Client: A phenylalanine stands out from the strands at this site on my target, a SiaC family regulatory phosphoprotein domain-containing protein. What does a nanobody need to fit around it?

The target is: MSIEIIQPGSNNIPRITYDQDEDVLSITGRSIAERPEIIYAPLEEWIRAHLNRFTALRLVIFLEYINSGSSKALRDVLRMISGYRAPRYRIRITWLYEEDDEAMHELGEHYRDAAGVNMDVQMVL

The starting nanobody is: QLQLVESGGGLVQAGGSMRLSCAASRNIEYDIVGWHRQAPGKQRELVAKIAIDKIKYADSVKGRFTISRDNTKNTVYLQMNSLKVEDTAVYYCAAFDLKTVETYWGQGTQVTVSS

In silico complex, binder last:
């Protein structure tokens, strides 16, 4: 089984998966739940455990929409990741946005600046 | 590596219909997939795409073209109806792998609409 489903996703809840073969954690979809901690607290715990065990993380984020509560929770996850500064950690984060989605483009730029995390902000096809 | 192979192109009369298929070498359910086209002397342009649950069409094809995906066959389709001479182009299947952050293109298939 090469794909671990951390969060299966729905209309309001992002899909979160870890692909063991590609070694990539992915967050995709829409993040507009009223109680984002139900989603993002387990994600934070998973990331801490993963980095403690493997010292490497590839994280890809592609969101169609995110509400303010979820936005704050995700920023806190990214800030937590930014604390892993020792040279043994190999962390790559990519924020993807569509060409016509200036809101998501600007949000990715904001997270990179505000969380102090080395994150690529990249337009998709 | 993801391989994409288009089929279904050819010659069709204006007003006619044609369906393009794009067979992928792996499951593409969670990729961004779509169709682009390039007419002689023009830049490649988006025709239609599926991103997560959202479908987009170029304004010039809305109401005439339909993109769909069959995940059990790893295949993306473009149903083209009410074809116009202006639709003549090489049509390319594209997929963006959200995990590797890479874009893959098919070889293209020629669609020629005669008046």
């Amino acid at each position: 089984m090469s794909i671990e489903i951390i969060q299966p996703g729905s209309n309001n809840i992002p899909r979160i998966t870890y692909d063991q073969d590609e070694d990539v954690l992915s967050i995709t979809g829409r993040s507009i739940a009223e109680r984002p901690e139900i989603i993002y607290a387990p994600l934070e715990e998973w990331i801490r455990a993963h980095l403690n065990r493997f010292t490497a993380l590839r994280l890809v984020i592609f969101l169609e929409y995110i509400n303010s509560g979820s936005s704050k929770a995700l920023r806190d996850v990214l800030r937590m990741i930014s604390g892993y500064r020792a040279p043994r950690y190999r962390i790559r984060i990519t924020w993807l946005y569509e060409e016509d989605d200036e809101a998501m483009h600007e949000l990715g730029e904001h997270y990179r600046d505000a969380a102090g995390v080395n994150m690529d902000v990249q337009m998709v096809l | 590596q993801l391989q994409l192979v288009e089929s279904g192109g050819g010659l069709v009369q204006a007003g006619g219909s044609m369906r393009l298929s794009c067979a992928a070498s792996r499951n593409i359910e969670y990729d961004i997939v779509g169709w682009h086209r390039q007419a002689p002397g023009k830049q490649r342009e988006l025709v239609a795409k599926i991103a997560i649950d959202k479908i987009k069409y170029a304004d010039s094809v809305k109401g005439r073209f339909t993109i769909s995906r069959d995940n059990t066959k790893n295949t993306v389709y473009l149903q083209m109806n009410s074809l116009k001479v202006e639709d003549t182009a090489v049509y390319y299947c594209a997929a963006f792998d959200l995990k590797t952050v890479e874009t893959y293109w098919g070889q293209g298939t020629q669609v020629t609409v005669s008046s």

Consultant: All the complexes here are computer models, so both structures and binding outcomes are predicted rather than measured. Numbering runs sequentially along each chain, with no antibody scheme.

Your phenylalanine, F62, meets binder I32, I52 and L98. Nearby, binder F96 lies against target L96, V124 and L125, while binder lysines pair with target D19, E98 and D100. Each design is built on and compared with the reference, the best so far, which is initially your starting nanobody.

Client: What does Y30L do in CDR1?

Consultant: It is disfavored by the calculation. The tyrosine rests against target R15 and hydrogen-bonds to it, whereas leucine, shorter and without a hydroxyl, only grazes target I3. Elsewhere, binder I52 gains target T28, and binder F96 loses target L125.

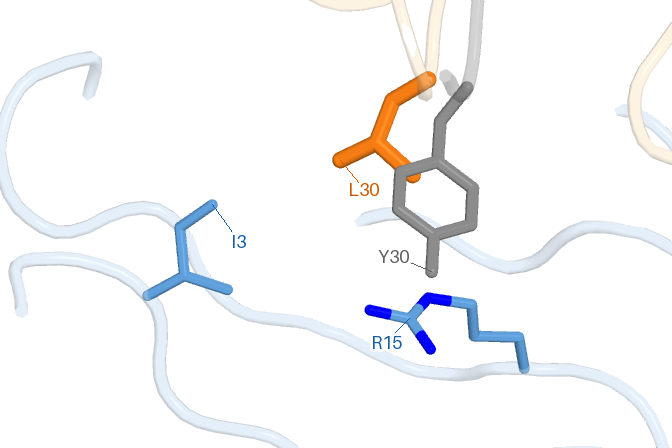
Y30L with target I3 and R15; close-ups show the old side chain in gray, the new in orange and target residues in blue. Here and below, any dashes link polar atoms that lie close in one sampled model; a bond that most other predictions lack is treated as absent in the text.

Client: And F96L, in CDR3?

Consultant: The calculation disfavors it. The phenylalanine spans target L96, V124 and L125, but leucine reaches only V124, suggesting that this patch needs the breadth of a ring. Binder L98 also leaves target F62, although binder A51 and I52 pick up contacts.

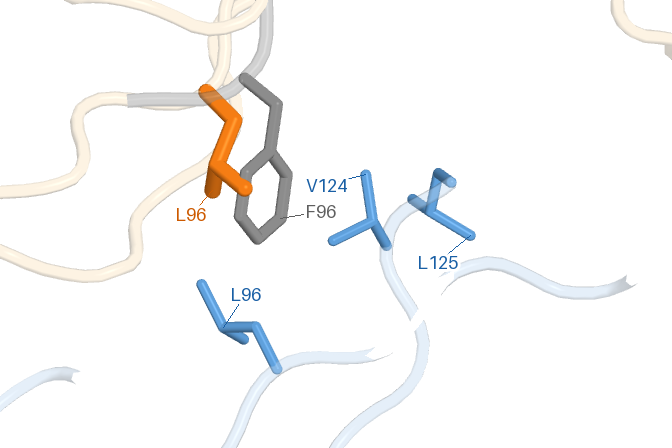
F96L with target L96, V124 and L125.

Client: How does Y30W fare?

Consultant: It is disfavored. Tryptophan still lies against target R15, as aromatic rings often do with arginine, but the larger ring does not reproduce the tyrosine's hydrogen bond.

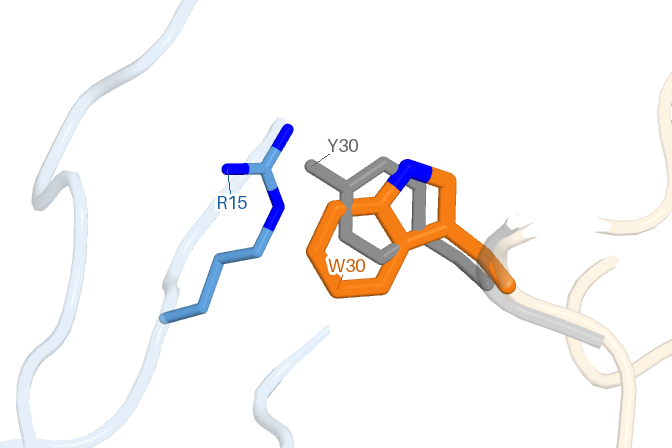
Y30W beside target R15.

Client: What about K99I in CDR3?

Consultant: It comes out about level, so the reference stands. The lysine's salt bridge to target D19 and backbone hydrogen bond to target R58 disappear. Isoleucine keeps touching target D19 and V24 and adds E22, while binder T100 and V101 gain contacts and F96 loses target L125. The added packing may offset the losses.

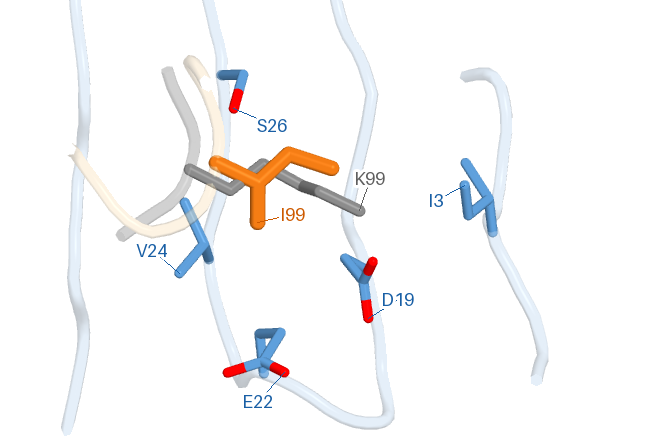
K99I with target I3, D19, E22, V24 and S26.

Client: Suppose CDR1 and CDR3 change together, with Y30W+L98M?

Consultant: The pair is disfavored. Flexible methionine keeps the leucine's contact with target F62 and extends to target T28 and L96. However, tryptophan again lacks the hydrogen bond to target R15, and binder F96 loses target L125. Since Y30W is disfavored alone, the methionine's own effect remains unclear.

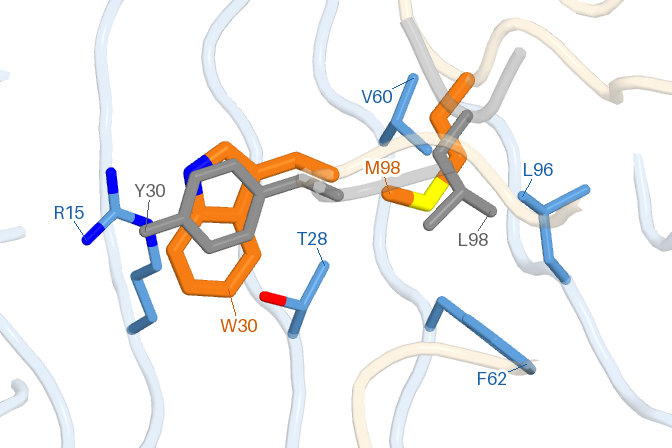
Y30W+L98M with target R15, T28, V60, F62 and L96.

Client: What happens with F96K+V101H, both in CDR3?

Consultant: The calculation strongly disfavors it. In the reference, binder F96 covers its hydrophobic patch and V101 touches target T94. The variant has no reliable placement on the target, so its contacts cannot be read. Putting charged or polar groups into nonpolar packing is a plausible cause, but neither substitution can be singled out.

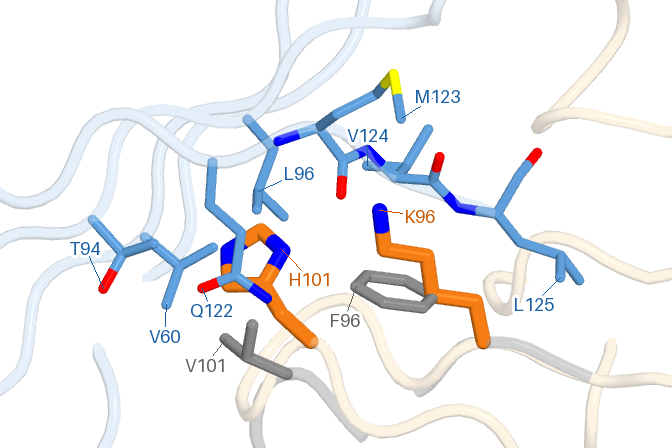
F96K+V101H overlaid on the reference pose, with target V60, T94, L96, Q122, M123, V124 and L125.

Client: And an acid in CDR1, Y30D?

Consultant: The result is essentially unchanged, and the reference keeps its tyrosine. Aspartate gives up target R15 and makes no lasting contact in return. The lost hydrogen bond therefore cannot by itself account for the leucine and tryptophan results, and the contacts do not explain why aspartate is tolerated.

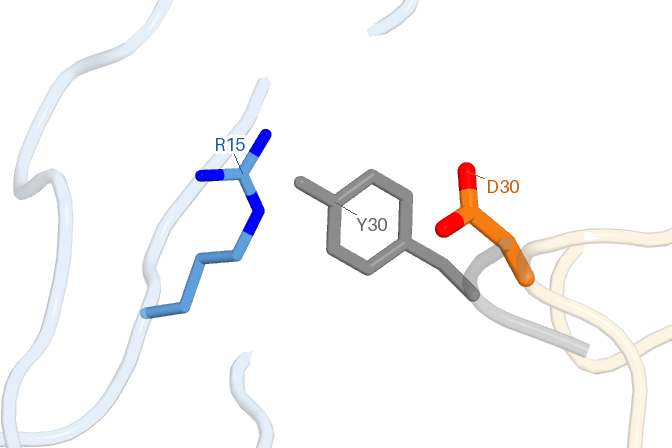
Y30D with target R15.

Client: In CDR2, what comes of A51K+K54R?

Consultant: It is heavily disfavored. Binder A51 only brushes target E98, whereas lysine forms a salt bridge with it and touches target F62. Arginine at 54 keeps that position's bridge to E98 and adds target E64, but approaches the positive target R30. Binder I52 loses F62, and binder F96 loses target L125. Crowding and charge repulsion may outweigh the new salt bridges.

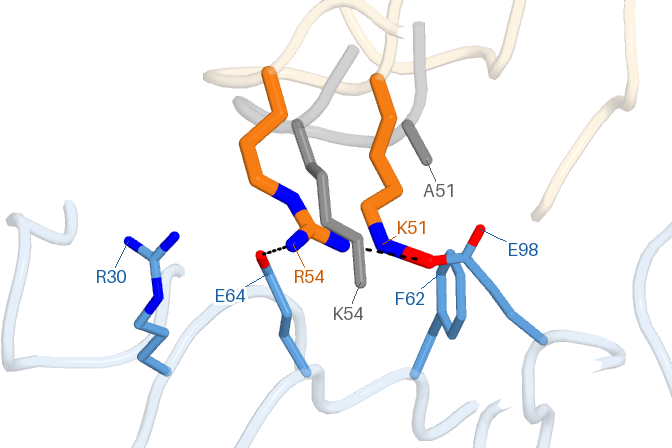
A51K+K54R with target R30, F62, E64 and E98.

Client: What does the isomer swap I32L do in CDR1?

Consultant: The calculation disfavors it. Either side chain touches target F62 and V124, but with leucine, binder F96 loses target L125 and binder V101 loses target T94. Moving the branch point may shift how CDR3 sits.

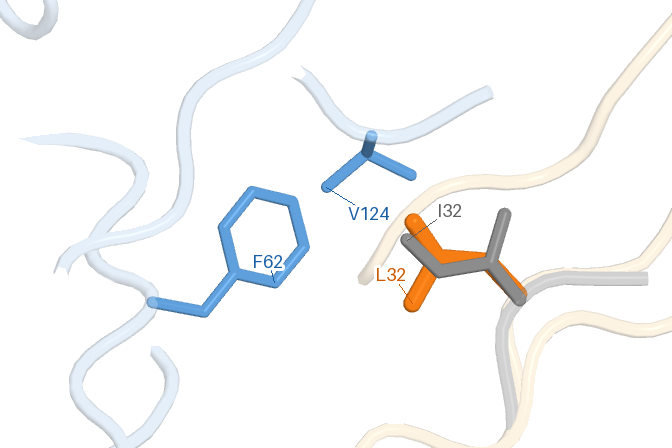
I32L with target F62 and V124.

Client: How about K54R+I55L in CDR2?

Consultant: This design is favored by the calculation and becomes the reference. Where binder K54 pairs only with target E98, arginine's broad charged group bridges both E64 and E98 and lies against E64. Position 55 makes no stable target contact before or after. Arginine is thus the likelier contributor, though it is not isolated, and its presence here casts suspicion on A51K in the earlier pair.

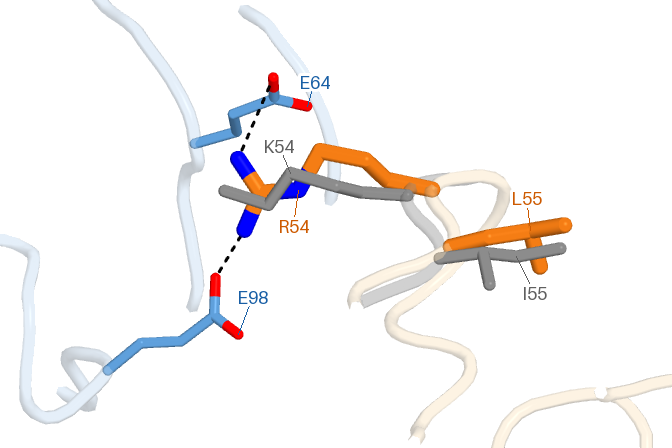
K54R+I55L with target E64 and E98.

Client: On that background, what does Y30F do?

Consultant: It is disfavored. Phenylalanine keeps the ring against target R15 but has no hydroxyl for the hydrogen bond. Given that aspartate is tolerated while leucine and tryptophan are not, this position may prefer a side chain with a polar oxygen.

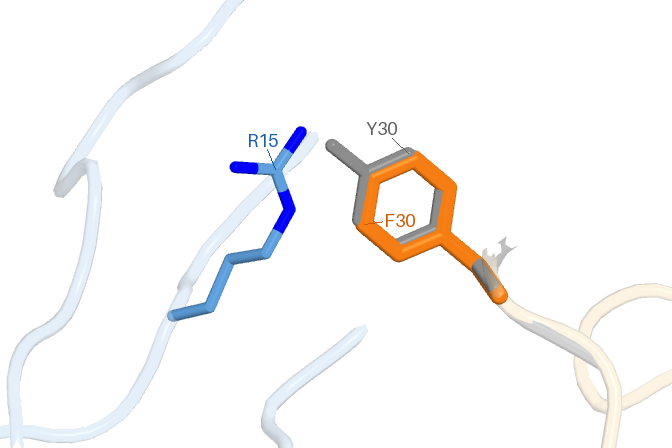
Y30F beside target R15.

Client: And F96L on this reference?

Consultant: The calculation again disfavors it. Leucine retains target V124 and gives up target L96 and L125. This time no other contacts change, which strengthens the inference that the ring's coverage matters.

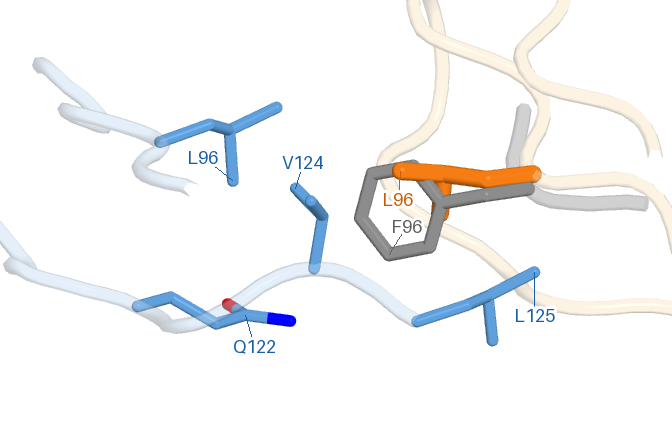
F96L with target L96, Q122, V124 and L125.

Client: What about I52L in CDR2?

Consultant: It is favored and joins the reference. Isoleucine touches target T28 and F62, and leucine keeps only F62, but binder H36 now meets target L125 and binder V101 reaches target V60. The benefit may come from how the whole nanobody settles onto the strands.

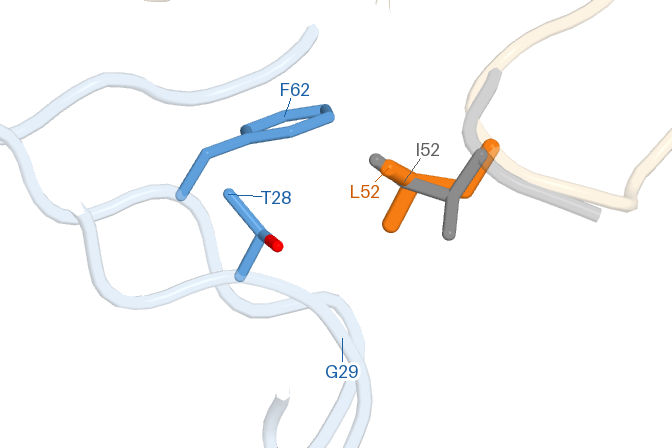
I52L with target T28, G29 and F62.

Client: How does D53E+T100E do, across CDR2 and CDR3?

Consultant: The calculation disfavors the pair. Binder D53 forms a salt bridge with target R30, though close to the negative E64, and glutamate there holds no steady contact. Binder T100 rests against target E22, where glutamate sets one negative charge beside another. Either substitution could be responsible.

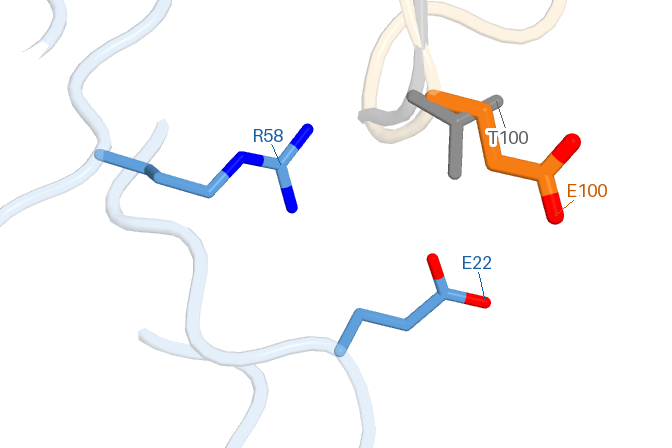
T100E with target E22 and R58.

Client: What is the effect of A51V in CDR2?

Consultant: It is favored and is carried into the reference. Alanine scarcely reaches target E98, while valine sits against target F62. Binder V101 gains target L96, although binder K49 loses its salt bridge to E98. A compact hydrophobic group seems to suit the space beside the ring, where a long, charged lysine may not.

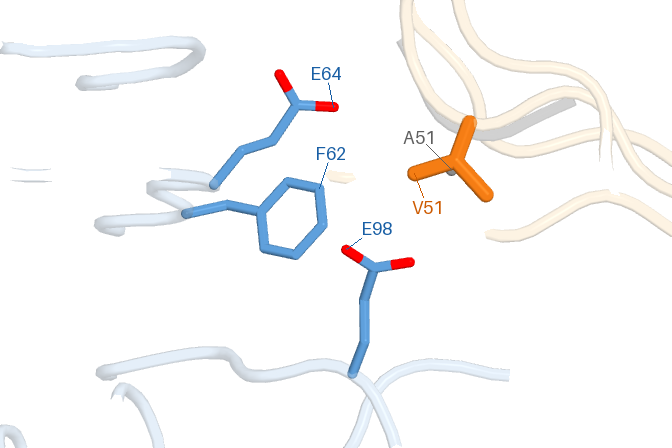
A51V with target F62, E64 and E98.

Client: And V101E in CDR3?

Consultant: That one is disfavored. Valine covers target V60, T94 and L96. Glutamate keeps only T94 of these, hydrogen-bonding to it and forming a salt bridge with target R92. Binder K99 gains a backbone hydrogen bond to target R58, and binder T100 loses target E22. The new polar bonds apparently do not repay the lost hydrophobic packing.

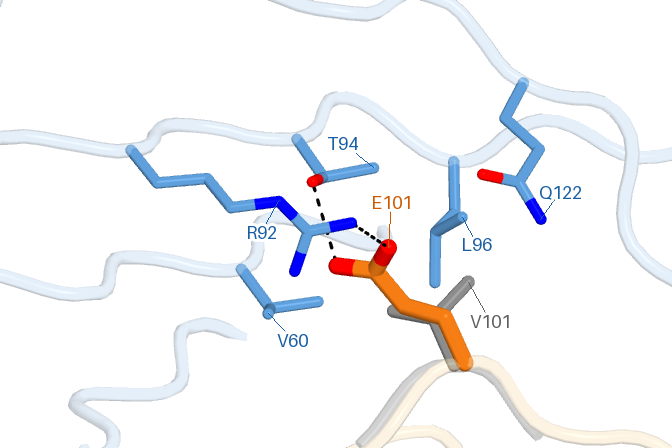
V101E with target V60, R92, T94, L96 and Q122.

Client: What about reversing a CDR2 charge with D53K?

Consultant: The calculation has no clear preference, so aspartate stays. Lysine barely reaches target N11, giving up both the attraction to target R30 and the repulsion from target E64. Those effects may roughly cancel.

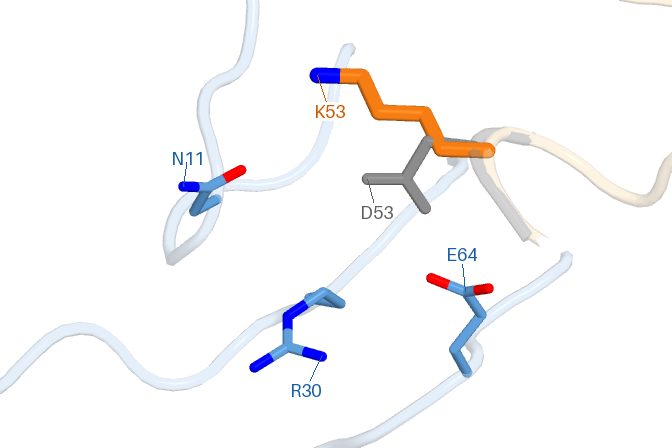
D53K with target N11, R30 and E64.

Client: Which design is best overall?

Consultant: The one carrying A51V+I52L+K54R+I55L, all in CDR2. The calculation strongly favors it over the start, and its interface is predicted with confidence.

Its sequence is: QLQLVESGGGLVQAGGSMRLSCAASRNIEYDIVGWHRQAPGKQRELVAKIVLDRLKYADSVKGRFTISRDNTKNTVYLQMNSLKVEDTAVYYCAAFDLKTVETYWGQGTQVTVSS

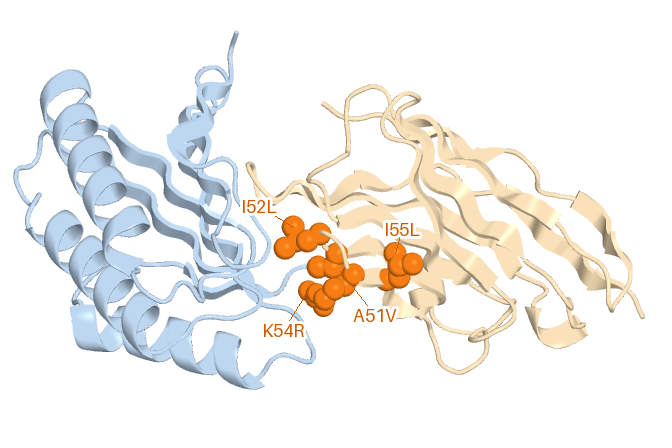
The whole final complex, with the target in pale blue, the binder in pale orange and side chains that differ from the start as orange spheres.

Client: So what does this target want from a binder?

Consultant: The predictions favor a closely fitted hydrophobic center. Binder I32, V51, L52 and L98 surround target F62, and shape matters there: isoleucine is preferred at 32, but leucine at 52. A broad aromatic ring at binder 96 covers target L96, V124 and L125, and valine at 101 covers target V60, T94 and L96. Binder framework residues H36, K49 and W105 help hold the target's terminal L125.

Around that center, they favor positive side chains facing acids: binder R54 with target E64 and E98, and binder K56 with target E98 and D100. Binder K99 pairs with target D19, though isoleucine does about as well. Binder position 53 accepts aspartate or lysine, and position 30 tyrosine or aspartate.

The predictions argue against leucine, phenylalanine or tryptophan at binder 30, shrinking 96 to leucine, and an acid at 101. On the weaker evidence of paired substitutions, they also discourage lysine at 51 or 96 and an acid facing target E22. Extra salt bridges appear to help only when the hydrophobic packing survives.